Engineer: The target is a bacterial TIGR03761 family integrating conjugative element protein.

Target sequence: MGTQIPHLNVTFLTKDAPALLFSRTENEVKKNNFISGADWFDSKIKVILNAVRDDDPFADQLIFNIENAINNLSALYKEELQELKASIETKLNHFNASLEISDKIHVETHAISFQNRLTFDLLWALKDLDESLYYLYLSDKYAILPSQVVTEKRQDLRKAYRVILQMINRWKPSAITREDLDHNTHRVAKTFELNEQIQLTKDVLLLEKRAACAPNIKTRNFNKLEPAIKEKLNELYG

Starting binder: SEAEEYIEEMEEVLKVFEKLGEKDAAHIAREFIKFFKLVLEQDGELSDDNMDMLKDFLVTFQKLAKDDEEEAEEAAN

The two are predicted to dock like this:
């Protein structure tokens, strides 16, 4: 029980980014809210990945969509940071001013015990968000951007992260496999109903595209469909 | 009620995580149980969306608890 485990500690420049790490219940006067964090994402993704190993095509599709969404999110945050830095630099240069930022500035440090690769990808995207939020704060503090613009951008950037955190809620377990899609019409109809928020594409169904992080499917050599099954699914869903 | 039964099942899952020393899972379970109890106390019932969320969370954590118990049993052998 007391085996020593490596500890990952992550520091943040803002309070806004690390607020997305851990789930919490918020109590407002008229309404209670459950706010899902990256910790819940890490727990749920393990179950979804196990369904991928059991040949669930909706789980496979969702993992593919999440991986792409995280990559797009990281690119968004890096682009936003570059634009903010450029705006700050342009204004300071116009007035022959300079800004020195200490590399020892940090607000919070958190111990991280996540176990899944996708959750770490999301954690590193959170670090990119954190830096963008910090420069957004500086833009407001030094009157480089109007406060209303800063508020709107801050909200939009945090919302983009929360959208990905919510994607794991789209999947519902149904114990379906790719073979079942060929033979069991009323079970199949129920599965499509349960997973209506997951648009199953032909490429993922036929194992022609998968997330890079997708685990091996236990029942399939090299994650390939047998030609007869592939032909049948292509007829039914093509 | 059906919601109260699901919350009781979630409390049993919480006991498993506490027994196994799964601190992060136990924390999330406590926050989730707290949320649904607050909603029931204030509203008397759960909306369809909240009931779906409760069921999804319960199923997810039951699977995680089962996996953790199996890992603990295999490690003991």
């Amino acid at each position: 029980m007391g085996t020593q485990i490596p500890h990952l500690n992550v520091t943040f420049l803002t309070k806004d980014a690390p607020a997305l790490l851990f789930s919490r219940t918020e109590n407002e006067v008229k309404k209670n809210n459950f706010i899902s964090g990256a910790d819940w994402f890490d727990s749920k993704i393990k179950v979804i990945l196990n369904a991928v190993r059991d040949d669930d095509p909706f789980a496979d599709q969702l993992i593919f969509n999440i991986e792409n969404a995280i990559n797009n999110l990281s690119a968004l945050y890096k682009e936003e940071l570059q634009e903010l830095k450029a705006s700050i630099e342009t204004k300071l240069n116009h007035f022959n001013a300079s800004l020195e930022i200490s590399d020892k500035i940090h607000v919070e440090t958190h111990a991280i015990s996540f176990q899944n690769r996708l959750t770490f990808d999301l954690l590193w995207a959170l670090k990119d968000l954190d830096e963008s939020l910090y420069y957004l704060y500086l833009s407001d503090k030094y009157a480089i951007l109007p406060s209303q613009v800063v508020t709107e951008k801050r909200q939009d950037l945090r919302k983009a992260y929360r959208v990905i955190l919510q994607m794991i809620n789209r999947w519902k377990p149904s114990a379906i496999t790719r073979e079942d899609l060929d033979h069991n019409t009323h079970r199949v109809a129920k599965t499509f109903e349960l997973n209506e928020q997951i648009q199953l594409t032909k490429d993922v169904l036929l194992l022609e595209k998968r997330a890079a992080c997708a685990p091996n499917i236990k029942t399939r050599n090299f994650n390939k469909l047998e030609p007869a099954i592939k032909e049948k699914l292509n007829e039914l869903y093509g | 009620s059906e919601a109260e039964e699901y919350i009781e099942e979630m409390e049993e899952v919480l006991k498993v995580f506490e027994k196994l020393g799964e601190k992060d899972a136990a924390h999330i379970a406590r926050e989730f149980i707290k949320f649904f109890k607050l909603v029931l106390e204030q509203d008397g019932e759960l909306s369809d969306d909240n009931m779906d969320m409760l069921k999804d969370f319960l199923v997810t954590f039951q699977k995680l608890a089962k996996d953790d118990e199996e890992e603990a049993e295999e490690a003991a052998n």

Analyst: All the structures and binding effects we discuss are predicted by computation, and none is measured.

Engineer: The first round is p.Asp67Gln, in the binder's third helix, where the aspartate only grazes target Asn50. What happens?

Analyst: The substitution is computed to be favorable, and this variant becomes the reference, the design that later substitutions build on and are compared with. Gln67 rests against target Asn50, probably helped by its longer reach.

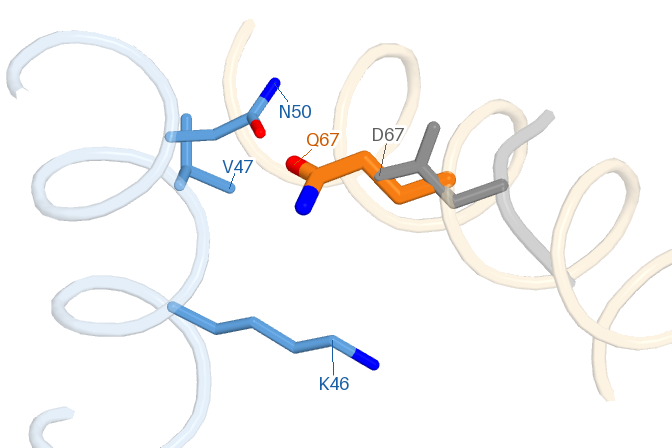
p.Asp67Gln, with the old side chain gray, the new one orange, and target Lys46, Val47 and Asn50 blue. Each close-up shows one of several predicted models, with close polar atoms joined by dashes; the text goes by what most predictions agree on, which may be fewer bonds.

Engineer: In the same helix, Phe61 lies against target Trp40. What about p.Phe61Tyr?

Analyst: It is expected to reduce affinity, so Phe61 stays. Tyrosine keeps target Trp40 and adds Ser43, but its hydroxyl may be costly to bury without a hydrogen bond.

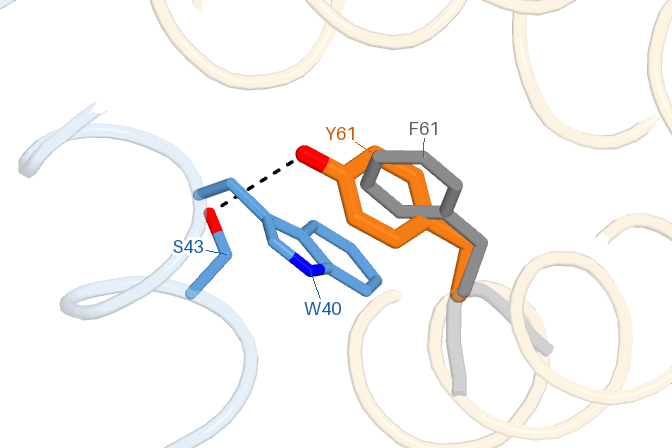
p.Phe61Tyr beside target Trp40 and Ser43.

Engineer: Asp24, in the binder's second helix, hydrogen-bonds to target Ser113. How does p.Asp24His fare?

Analyst: That variant is predicted to bind more weakly and is set aside. Histidine only brushes target Asp39 and Ser113, so the likely cost is a hydrogen bond lost without replacement.

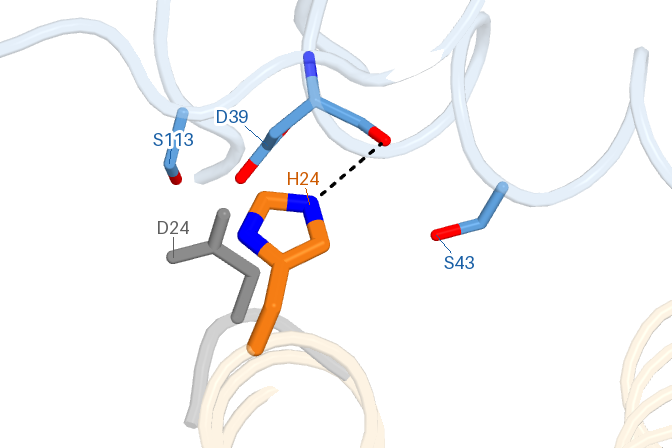
p.Asp24His with target Asp39, Ser43 and Ser113.

Engineer: And p.Phe32Ala? That second-helix ring contacts Phe34 on a target strand.

Analyst: It is expected to enhance affinity greatly and enters the reference. Alanine hardly reaches target Phe34, while binder Val59 gains contact with target Pro173, and binder Asp24 comes near the like-charged target Asp42. Perhaps the bulky ring keeps the helices from settling onto the target.

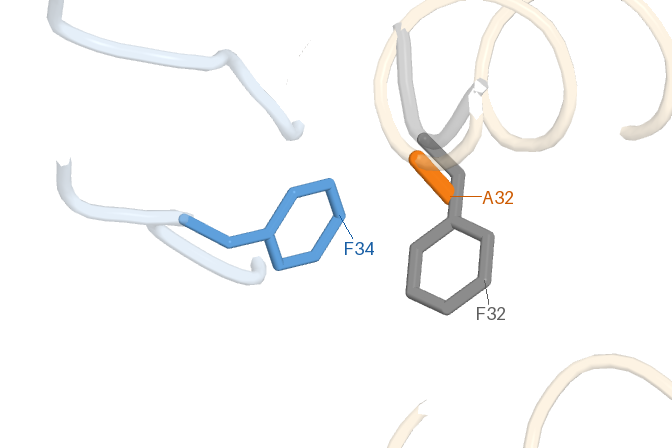
p.Phe32Ala opposite target Phe34.

Engineer: Asp68, in the binder's third helix, forms a salt bridge with target Lys46. What does p.Asp68Gln do?

Analyst: Predicted binding is about the same, and Asp68 stays. Glutamine skims target Lys46 and Gln115. Binder Val59 loses its Pro173 contact, but binder Asp24 no longer crowds target Asp42. These changes may offset each other, or the bridge may be worth little.

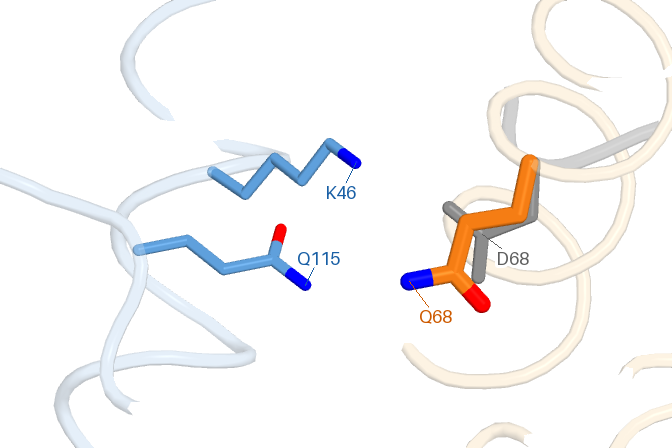
p.Asp68Gln with target Lys46 and Gln115.

Engineer: Next is p.Glu31Ile/p.Phe61Ile/p.Glu71Tyr. In the second helix, Glu31 touches target Arg24 and hydrogen-bonds with Thr25. In the third, Phe61 meets target Trp40, and Glu71 pairs with target Lys46.

Analyst: The combination is computed to be strongly unfavorable and is dropped. The binder cannot be placed reliably, so its new contacts are unknown. Losing polar partners and an aromatic ring could all matter, but no single substitution can be blamed.

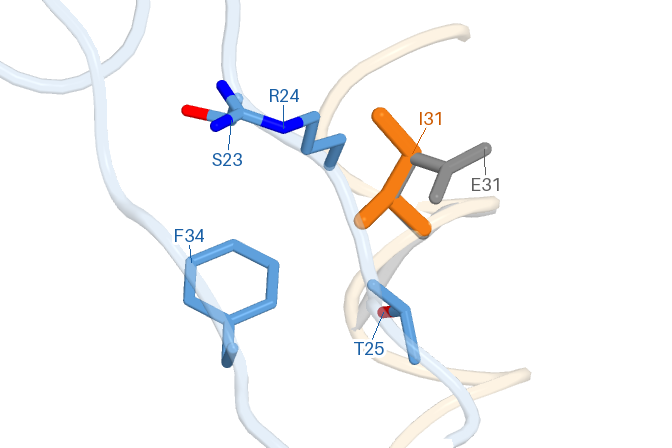
p.Glu31Ile, with the variant overlaid on the earlier design's pose, near target Ser23, Arg24, Thr25 and Phe34.

Engineer: Ile28, in the binder's second helix, sits against Asp39 and Trp40 on a target helix. What about p.Ile28Tyr?

Analyst: This variant is predicted to bind much more weakly, so Ile28 remains. Tyrosine contacts target Ser23, Phe34 and Trp40, and binder Ala32 closes on Phe34 too. The contacts alone do not explain the loss, though the large ring may strain the fit.

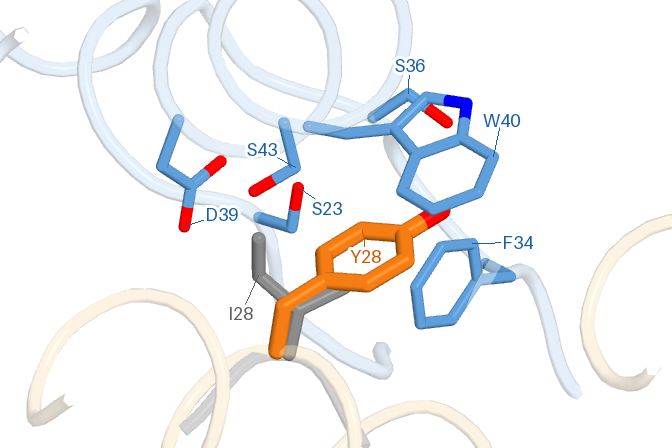
p.Ile28Tyr among target Ser23, Phe34, Asp39 and Trp40.

Engineer: And p.Ile28Ser, replacing that same isoleucine?

Analyst: It is computed to be roughly neutral, and the reference holds. Serine keeps target Trp40. Binder Asp24 and Glu31 pick up target Phe114 and Ser23 respectively, while binder Val59 loses target Pro173. The position seems to tolerate shrinking better than enlargement.

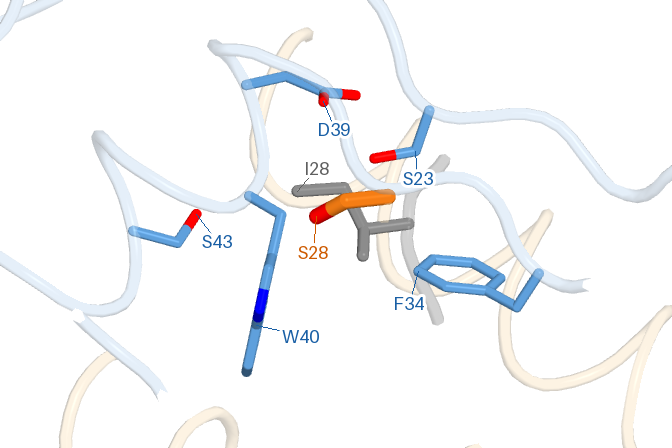
p.Ile28Ser among target Ser23, Phe34, Asp39 and Trp40.

Engineer: Back at binder Phe61, against target Trp40, how does p.Phe61His do?

Analyst: It is computed to be unfavorable and is not kept. Histidine still meets Trp40, and binder Asp24 is no longer close to target Asp42. Taken with tyrosine, this suggests that position 61 prefers a ring without polar groups.

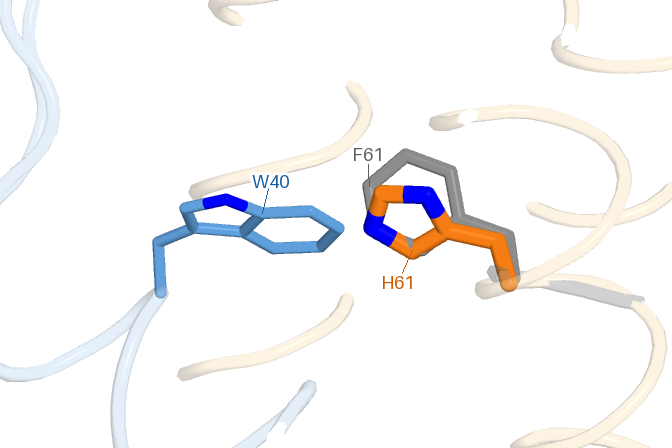
p.Phe61His beside target Trp40.

Engineer: Binder Asp24 bonds to target Ser113 and lies near target Asp42. What follows from p.Asp24Gln?

Analyst: The variant is predicted to bind more tightly and becomes the reference. Gln24 lies against target Asp39 and hydrogen-bonds to its backbone, as well as to target Asp42 and Ser43. A neutral amide plausibly relieves repulsion at this acidic patch while supplying bonds that histidine does not.

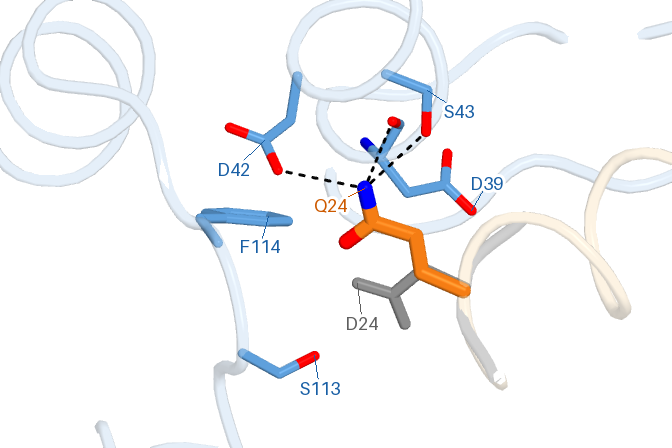
p.Asp24Gln with target Asp39, Asp42, Ser43 and Ser113.

Engineer: This round alters the third helix with p.Phe57Met/p.Val59Ile/p.Lys63Met. Phe57 touches target Phe34 and Trp40, Val59 touches target Pro173, and Lys63 touches target Val47 and Pro173.

Analyst: Together they are expected to enhance affinity, and all three carry forward. Each keeps its partners, while binder Ile28, Leu38 and Met53 gain contact with target Ser23, Asn32 and Phe34 respectively. The new side chains may fit this nonpolar surface more closely, although their contributions cannot be separated.

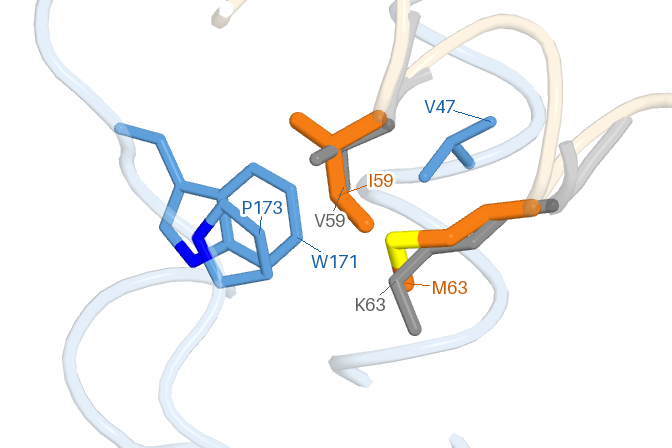
p.Lys63Met and p.Val59Ile with target Val47, Trp171 and Pro173.

Engineer: What about p.Gln67Leu, where the glutamine rests on target Asn50?

Analyst: Expected affinity is essentially unchanged, so Gln67 stays. Leucine contacts target Lys46 and Asn50, which suggests that making contact matters more here than having an amide.

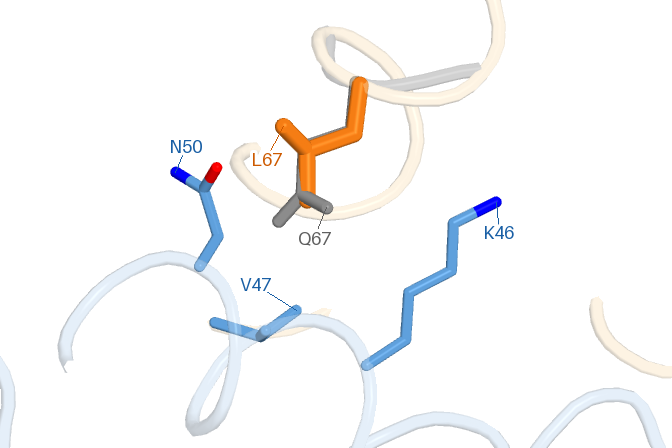
p.Gln67Leu with target Lys46, Val47 and Asn50.

Engineer: Now consider p.Ile28Met/p.Leu38Glu/p.Met57Ile. Ile28 meets target Ser23, Asp39 and Trp40, and Leu38, also in the second helix, meets target Asn32. Met57 spans target Phe34 and Trp40.

Analyst: The set is expected to reduce affinity sharply, leaving the reference in place. Met28 trades target Ser23 for Ser43, Glu38 scarcely reaches target Thr25 and Asn32, and Ile57 keeps only target Trp40. Binder His27 also loses its hydrogen bond to the target's Ser23 backbone, and binder Lys34 leaves target Thr25. A looser hold on the strand region may be responsible, with no one substitution isolated.

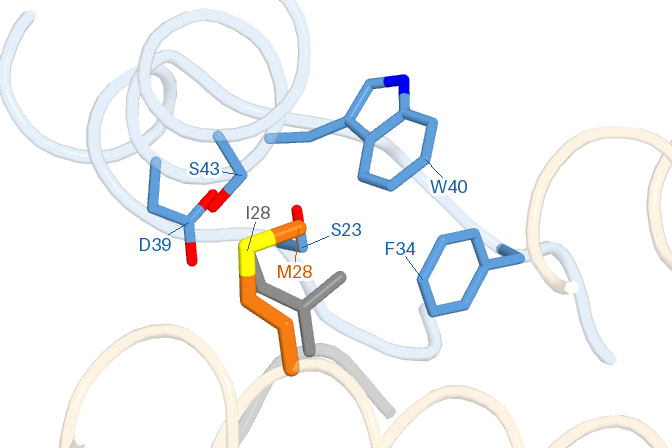
p.Ile28Met among target Ser23, Asp39, Trp40 and Ser43.

Engineer: How about p.Ala32Glu/p.Phe35Gln/p.Gln42Thr in the second helix? Ala32 now contacts target Phe34, and Phe35 covers target Thr25, Asn32, Asn33 and Phe34. Gln42 hydrogen-bonds to target Asn32 and the Lys30 backbone.

Analyst: It is computed to be highly unfavorable and is discarded. Glu32 only grazes target Phe34, Gln35 brushes target Thr25, and Thr42 has no stable partner. Binder His27 and Ile28 lose target Ser23, and binder Glu31 loses target Arg24, although binder Val39 and Asn50 gain target Asn32. Removing aromatic cover while placing a charge beside a ring probably hurts, but the effects are entangled.

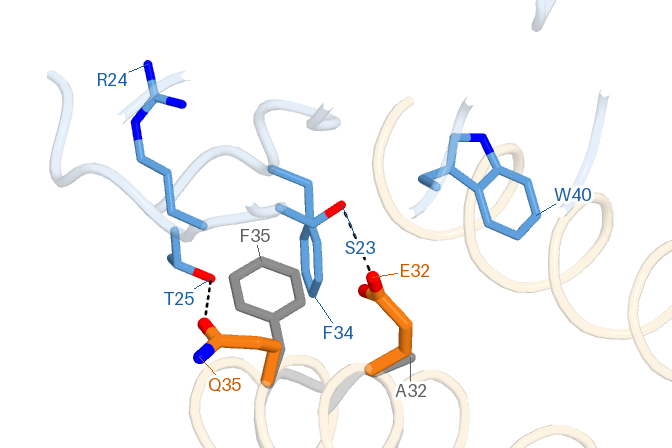
p.Phe35Gln and p.Ala32Glu, with the old binder overlaid on the new pose, near target Arg24, Thr25 and Phe34.

Engineer: Binder Lys34, in that helix, leans on target Thr25. What does p.Lys34Arg give?

Analyst: It is predicted to bind about as tightly, and Lys34 stays. Arginine keeps the contact and adds a hydrogen bond to Thr25's backbone, which may only repay the cost of displacing water.

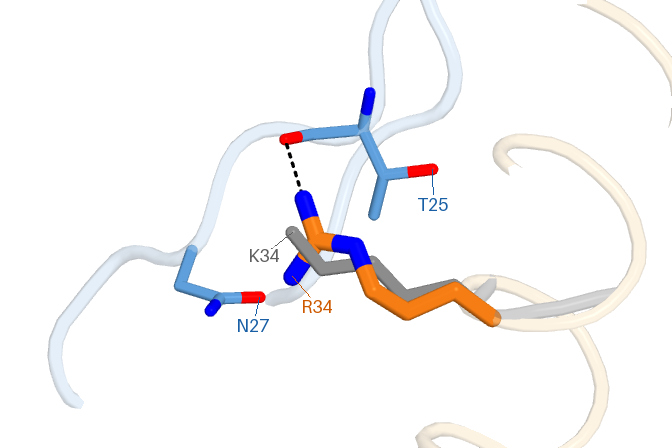
p.Lys34Arg beside target Thr25 and Asn27.

Engineer: And p.Ile59Thr, where the isoleucine lies against target Pro173?

Analyst: The computed effect is negligible, so Ile59 remains. Threonine makes only faint contact with Pro173, suggesting that this interaction contributes little by itself.

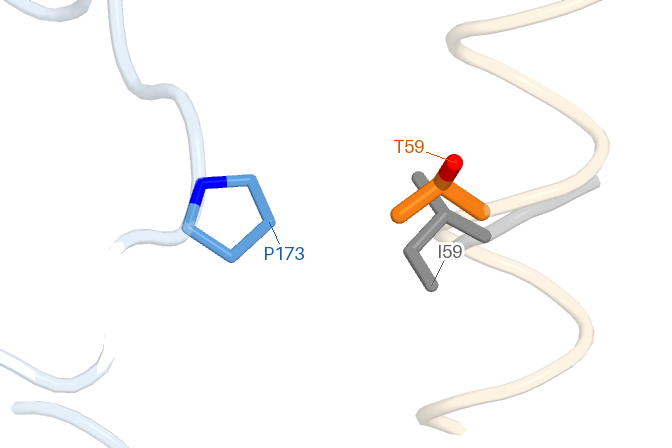
p.Ile59Thr beside target Pro173.

Engineer: Which design comes out best overall?

Analyst: The one carrying p.Asp24Gln/p.Phe32Ala/p.Phe57Met/p.Val59Ile/p.Lys63Met/p.Asp67Gln. It is predicted to bind far more tightly than the starting binder, with a confidently modelled interface.

Its sequence is: SEAEEYIEEMEEVLKVFEKLGEKQAAHIAREAIKFFKLVLEQDGELSDDNMDMLKDMLITFQMLAKQDEEEAEEAAN

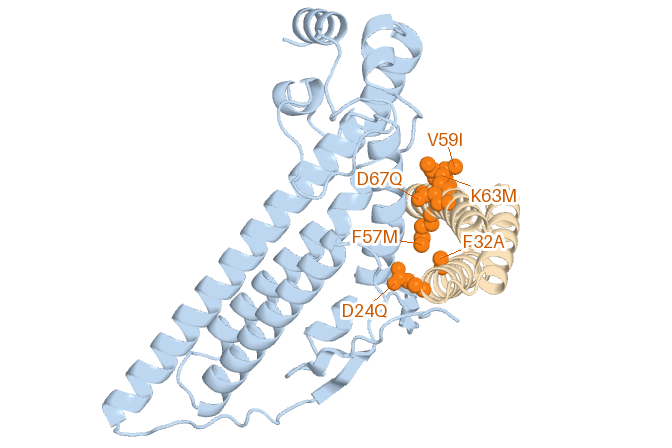
The final complex, with the target pale blue, the binder pale orange, and side chains that differ from the start as orange spheres.

Engineer: So what does this target want from a binder?

Analyst: The predictions favor two helices that cover target Phe34, Trp40 and Val47 with nonpolar side chains. On the binder, that means phenylalanine at 61 rather than tyrosine or histidine, small alanine at 32, and isoleucine or serine rather than bulky tyrosine at 28. Methionines at 57 and 63 are favored as part of a group. Around that core, the predictions prefer a neutral hydrogen-bonding glutamine at 24, facing target Asp39 and Asp42, and glutamine or leucine at 67, reaching target Asn50.

They also favor keeping binder Glu31, Phe35, Leu38 and Gln42 along the target's strands, though that evidence comes only from combined substitutions. Binder positions 34, 59 and 68 appear more forgiving. The things to avoid are large rings at 28 and 32, polar rings at 61, an acid or histidine at 24, and stripping several strand contacts at once.